Scientist: The target is restriction endonuclease subunit S from Bifidobacterium pseudocatenulatum.

Target sequence: MATTEDIKAQDYILTPGRYVGVAETEEDDEPFDEKMARLTGEIAKCFEESNRLQEQIKKNLGPSAMACEQMALQDVCELIVDCPHTSAKDEEVGYPLIRTPNVGRGRLILTDVHRVSQDVYERRVSRAVPWQGDLILAREAPVGNVAIVSPGIEVYLGQRTMLLRPDSSFVVPEYLNYYLNVPEQRDRMLRLANGATVSHINVADIRNMPVQLPFRREQSKVAELLSVLDDKIDLNNRLNDYLLAA

Starting binder: NNYKKNMEEQKEIKELVLSKISKLSKGDAAMSLPTFQSMLEERGIKAEDVPGYEEIVEKIKEKIAQ

Computed backbone of the complex, before any changes:
């Protein structure tokens, strides 16, 4: 286990996900599944030095299996942990305490967020410290919301949340954040929720949740577009606030 | 000023968006459209309040239809 975290810590800064924006043009006219099968073959042509890997993929998985394979969420994350801490007082200063209401659809909601002191933070982050690119999932209302940890933010996770750390070898974190928030996946999260009094999603159901992800390069293209759309939305909100103040 | 600077940024970002859409595959475009619309719904933002919304959505739909 230590070797896995050591390897991923070494790769964290250099992961291709931090360089979202490298785009390659692919066939535009075909269903996703058929595109990925052809993409596997074309990747083999483009990466002469990696021919063995592409041939191994072709031999082991076949042309149609690579990007369409249904995997479990745990298989594309290097770390999935629940937050067993049951409560922490709002000390009104210090690190943001992320509770389920603070998990928006794709973004953390930090307005009026509860806070914990440095001492509480240090005692309670023993298993995993949230890093940029980690995803936080709300296991209770708003059930199934997922939000990404932005660069430069240090947060403490409260009860009923989960930390998902995408494996940068397979996943662009921003893509997975968008993916888990699309209507189809949100409907799936809601169907997993149970409980007669308070709906919640079991940790095991999250770990085993099926996902179908394209190659990282395609993930990057989609994440890059959606990130720019996010920026446009934010700019529009600031502009509207400016115009109303005038 | 800040207002004029923000309007220039909005134009630049729209052009970047349209350019990135043009480079998507059909499948990527099909995934992006519901995601974009979900982002707006999540934030309580109406389509009419997003400058260039119809142009962006139409460009994505054209990509899907190719």
């Amino acid at each position: 286990m230590a070797t896995t975290e050591d390897i991923k810590a070494q790769d964290y800064i250099l992961t291709p996900g931090r360089y979202v924006g490298v785009a390659e043009t692919e066939e535009d006219d075909e269903p996703f599944d058929e595109k990925m099968a052809r993409l596997t073959g074309e990747i083999a042509k483009c990466f002469e030095e990696s021919n063995r890997l592409q041939e191994q993929i072709k031999k082991n998985l076949g042309p149609s299996a690579m990007a369409c394979e249904q995997m479990a969420l745990q298989d594309v994350c290097e770390l999935i942990v629940d937050c067993p801490h049951t409560s922490a007082k709002d000390e009104e200063v210090g690190y943001p305490l992320i509770r389920t209401p603070n998990v928006g659809r794709g973004r953390l909601i930090l307005t009026d967020v509860h806070r914990v002191s440095q001492d509480v933070y240090e005692r309670r982050v023993s298993r995993a410290v949230p890093w940029q690119g980690d995803l936080i999932l709300a296991r209770e209302a708003p059930v199934g919301n997922v939000a990404i940890v932005s660069p430069g933010i240090e947060v403490y996770l409260g009860q009923r949340t989960m930390l998902l750390r995408p494996d940068s070898s397979f996943v662009v974190p921003e893509y997975l954040n968008y993916y888990l928030n699309v209507p189809e996946q949100r409907d799936r999260m809601l169907r997993l929720a149970n409980g007669a009094t308070v709906s919640h999603i079991n940790v095991a159901d999250i770990r085993n949740m099926p996902v179908q992800l394209p190659f990282r390069r395609e993930q990057s293209k989609v994440a890059e577009l959606l990130s720019v759309l996010d920026d446009k939305i934010d700019l529009n909100n600031r502009l509207n606030d400016y115009l109303l103040a005038a | 000023n800040n207002y004029k600077k923000n309007m220039e940024e909005q134009k630049e970002i729209k052009e970047l968006v349209l350019s990135k859409i043009s480079k998507l595959s059909k499948g990527d475009a099909a995934m992006s459209l519901p995601t974009f619309q979900s982002m707006l719904e999540e934030r309580g933002i109406k389509a009419e309040d997003v400058p260039g919304y119809e142009e962006i959505v139409e460009k994505i739909k054209e990509k899907i239809a190719q």

Colleague: Every structure and effect here is a computed prediction, with no binding measurements behind it.

Scientist: What does p.Asp28His do in the binder's second helix?

Colleague: It ranks worse. Asp28 lies against target Val222 and the like-charged Glu218. Histidine would remove that repulsion, but the candidate has no reliable placement on the target, so contacts cannot explain the loss. The starting binder remains the parent.

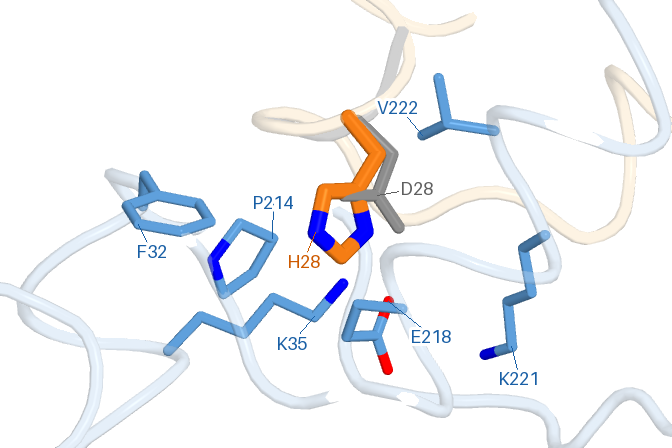
The p.Asp28His site near target Glu218, Lys221 and Val222, with the old side chain gray, the new one orange and target residues blue. The close-ups each come from a single predicted structure, whose polar contacts are dashed; a bond that most other predictions lack is treated as absent in the text.

Scientist: And p.Lys20Arg, in the first helix?

Colleague: The ranking hardly moves, so lysine stays. Both side chains rest on target Glu224, Leu225 and Val228. Arginine trades the salt bridge with Glu224 for a hydrogen bond to its backbone, perhaps an even exchange.

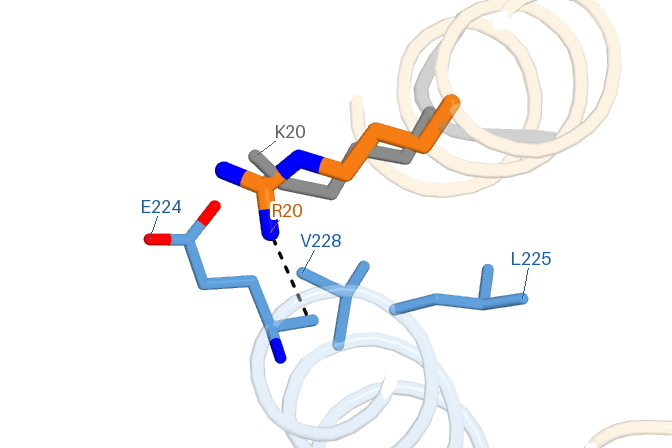
Substitution p.Lys20Arg beside target Glu224, Leu225 and Val228.

Scientist: What about p.Val17Met + p.Leu40Tyr, in the first and second helices?

Colleague: That pair is predicted to weaken binding and is dropped. In the parent, Val17 meets target Val228 and Leu229, while Leu40 meets target Ile233. Larger side chains might crowd these hydrophobic contacts, but no dependable binding arrangement emerges, and neither substitution can be singled out.

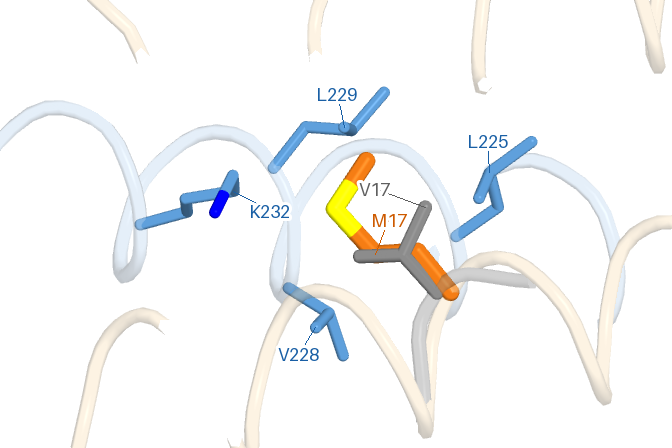
Substitution p.Val17Met among target Leu225, Val228, Leu229 and Lys232.

Scientist: How does p.Asp28Glu + p.Pro34Tyr fare, both in the second helix?

Colleague: It ranks far better and becomes the parent. Glu28 is still near target Glu218, but its longer side chain reaches a salt bridge with target Lys221. Pro34 has no consistent partner, whereas Tyr34 lies against target Ile57 and Val182, and replacing proline may also steady the helix. The binder shifts, its Gln10 gaining hydrogen bonds to target Lys232 and its Leu40 easing off target Ile233. The credit cannot be divided between the substitutions.

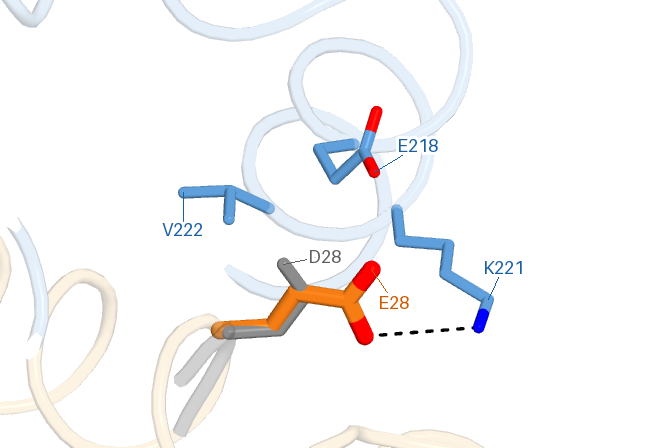
Substitution p.Asp28Glu with target Glu218, Lys221 and Val222.

Scientist: What happens with p.Asp49Asn, in the loop after that helix?

Colleague: Predicted binding is essentially unchanged, and the parent stays. Either residue hydrogen-bonds to target Asn236 through its own backbone, which probably makes the side chain's charge unimportant.

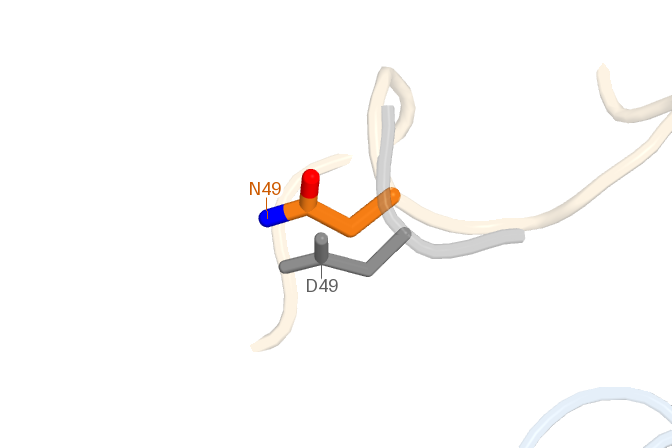
A close view of p.Asp49Asn on the binder.

Scientist: And p.Lys20Arg + p.Ile56Leu, which brings in the third helix?

Colleague: This candidate ranks worse than the parent. Arg20 again swaps the salt bridge for a backbone hydrogen bond, and here also loses target Val228. Ile56 touches target Leu229 and Lys232, but Leu56 keeps only Lys232. Since p.Lys20Arg alone is neutral, leucine's different branching is the likelier cause, although that comparison involves an earlier parent.

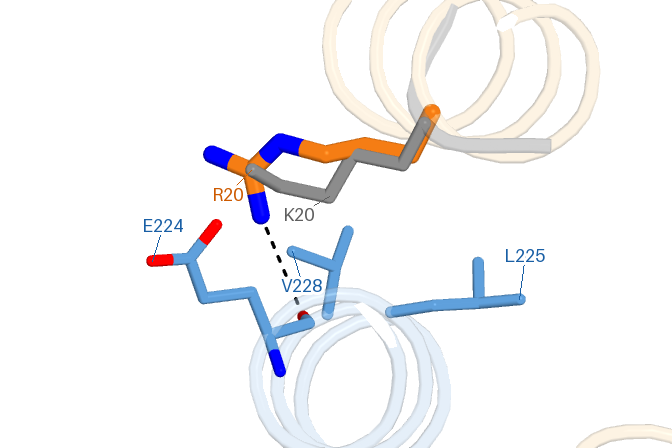
The p.Lys20Arg site facing target Glu224, Leu225 and Val228.

Scientist: What comes of p.Gln10Met + p.Tyr34Ile, in the first and second helices?

Colleague: Together they are predicted to weaken binding, so neither is kept. Met10 lies along target Lys232, Leu235 and Asn236 without glutamine's hydrogen bonds to Lys232. As the binder shifts, Ile34 retains target Ile57 but exchanges Val182 for Gln54. Either substitution could be responsible.

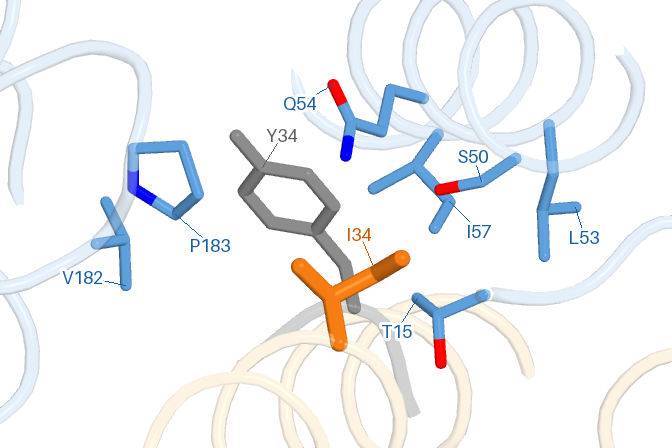
Substitution p.Tyr34Ile near target Gln54, Ile57, Val182 and Pro183.

Scientist: How about p.Gln10Phe alone?

Colleague: It ranks about level with the parent, which stays. Phenylalanine also gives up the hydrogen bonds, resting instead on target Leu235 and Leu239, where hydrophobic contact may compensate. That hints that losing Tyr34 hurts the previous candidate, though methionine need not behave like phenylalanine.

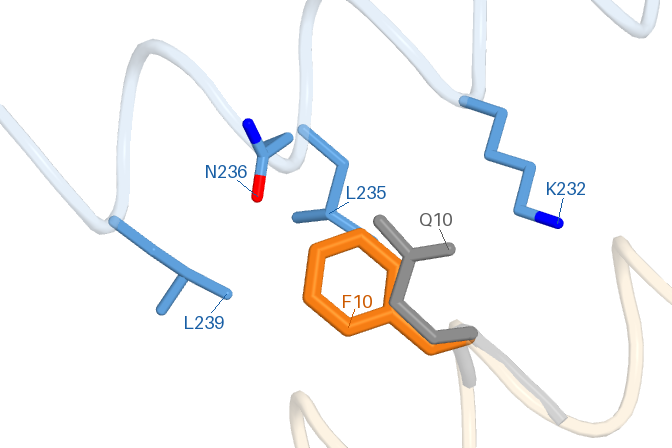
Substitution p.Gln10Phe alongside target Lys232, Leu235, Asn236 and Leu239.

Scientist: What if p.Lys20Met removes that first-helix charge?

Colleague: Little change in binding is predicted, and lysine is retained. Methionine loses the salt bridge but still covers target Glu224, Leu225 and Val228. A long side chain's packing seems to matter more here than its charge.

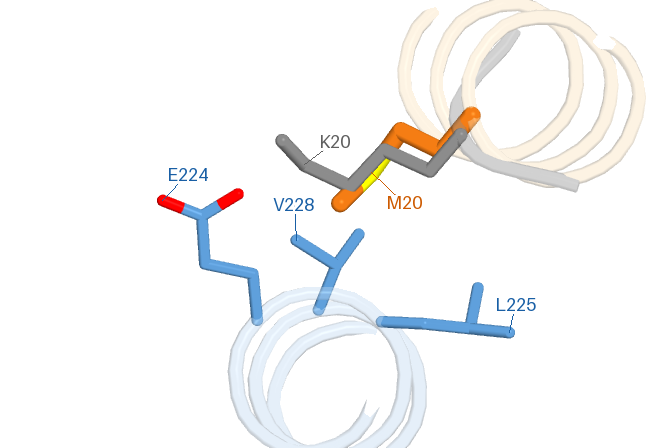
Substitution p.Lys20Met next to target Glu224, Leu225 and Val228.

Scientist: And p.Leu16Met + p.Leu24Met, in the first helix and the following loop?

Colleague: The result is roughly a tie, leaving the parent in place. Met16 keeps leucine's contact with target Val228, while binder residue 24 moves from target Lys221 to Leu225. Both positions stay hydrophobic, which may explain the tolerance.

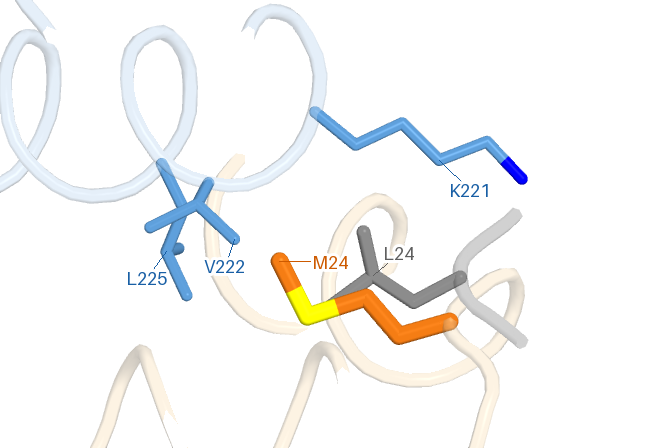
Substitution p.Leu24Met by target Lys221, Val222 and Leu225.

Scientist: What does p.Leu24Glu do in that loop?

Colleague: It ranks far worse and is discarded. Leu24 leans on target Lys221, so a salt bridge might seem possible, yet the candidate cannot be placed with confidence. Given that methionine is tolerated, a plausible reason is the cost of putting a charge where nonpolar side chains pack.

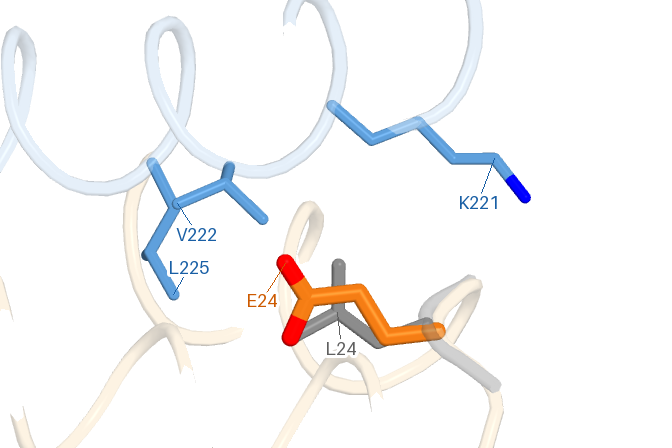
Substitution p.Leu24Glu with target Lys221, Val222 and Leu225.

Scientist: How does p.Tyr3Arg fare, near the start of the first helix?

Colleague: It ranks much like the parent and is not carried forward. Tyr3 touches target Leu239, Tyr242 and Leu243, while arginine keeps only Leu243. Those lost contacts apparently contribute little.

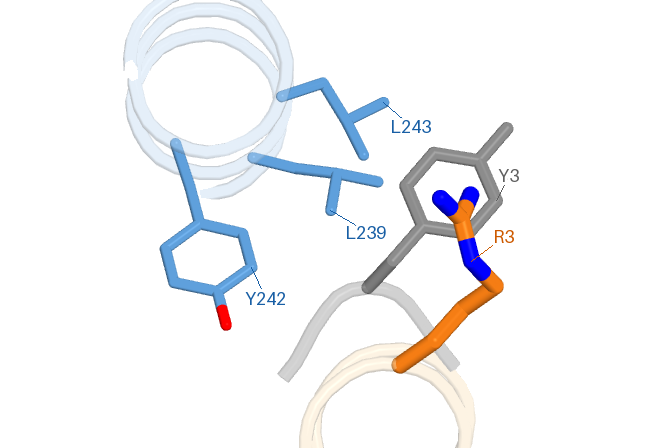
Substitution p.Tyr3Arg near target Leu239, Tyr242 and Leu243.

Scientist: What about p.Thr35Ile, in the second helix?

Colleague: This substitution is predicted to strengthen binding, and the candidate becomes the parent. Thr35 sits against target Val182 and Leu226. Isoleucine keeps both and adds target Tyr178 as the binder shifts. It branches like threonine but replaces the hydroxyl with a larger hydrocarbon group, which probably suits this hydrophobic patch.

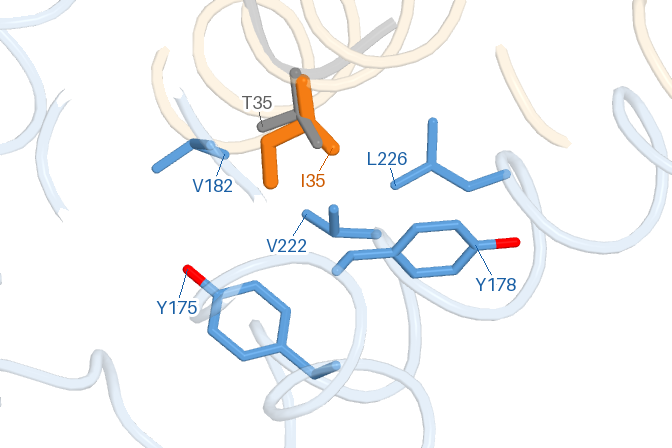
Substitution p.Thr35Ile among target Tyr175, Tyr178, Val182, Val222 and Leu226.

Scientist: And p.Ile13Gln + p.Leu40Tyr, in the first and second helices?

Colleague: Against the new parent, it ranks worse and is set aside. Ile13 spans target Asp231 and Lys232, but glutamine keeps only Lys232. Tyr40 rests on target Ile233, which Leu40 only grazes. Both candidates containing Tyr40 rank worse, but each carries another substitution, so its role is unresolved.

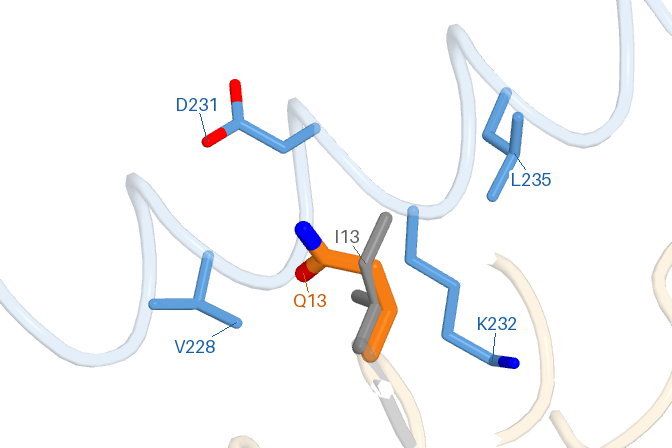
Substitution p.Ile13Gln beside target Val228, Asp231, Lys232 and Leu235.

Scientist: What follows from p.Glu28Ala + p.Leu40His, both in the second helix?

Colleague: Binding is predicted to weaken, so the parent stands. Ala28 loses the salt bridge to target Lys221 and merely brushes Glu218 and Val222, while His40 finds no lasting partner. The binder shifts, its Ser25 gaining a hydrogen bond to target Glu218 and its Met31 leaving target Val222. The lost bridge may matter, but its effect is not isolated.

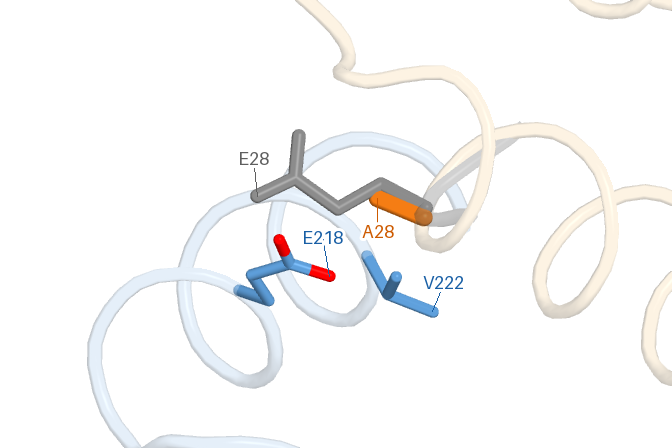
Substitution p.Glu28Ala facing target Glu218 and Val222.

Scientist: Which candidate is best overall?

Colleague: The one carrying p.Asp28Glu + p.Pro34Tyr + p.Thr35Ile, which ranks far better than the start and has a confidently predicted interface.

Its sequence: NNYKKNMEEQKEIKELVLSKISKLSKGEAAMSLYIFQSMLEERGIKAEDVPGYEEIVEKIKEKIAQ

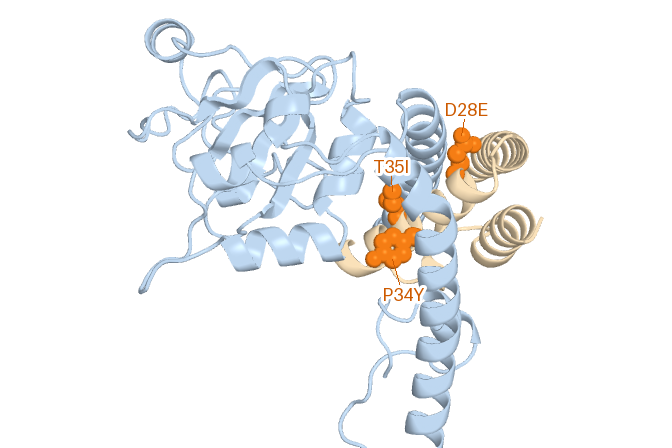
The whole final complex, with the target pale blue, the binder pale orange and its Glu28, Tyr34 and Ile35 side chains as orange spheres.

Scientist: So what does this target want from a binder?

Colleague: The predictions favor hydrophobic coverage of the target helix bearing Leu225, Val228 and Leu229, supplied by binder Leu16, Val17, Ile21, Phe36 and Ile56. The clearest single gain is nonpolar Ile35 against target Tyr178, Val182 and Leu226. Binder Glu28 and Tyr34 are favored as a pair, the former bridging to target Lys221 and the latter, in the final complex, hydrogen-bonding to target Glu184. Binder Glu42 also pairs with target Arg105 and Arg186, and binder Arg43 with target Asp230, though no candidate varies them.

Binder positions 3, 10, 20 and 49 tolerate some variation, while position 24 appears to need something nonpolar, such as leucine or methionine. The predictions argue against glutamate at 24 and histidine at 28. Less certainly, because they come only in pairs, they also disfavor Leu56, Ile34 and ring-bearing side chains at 40.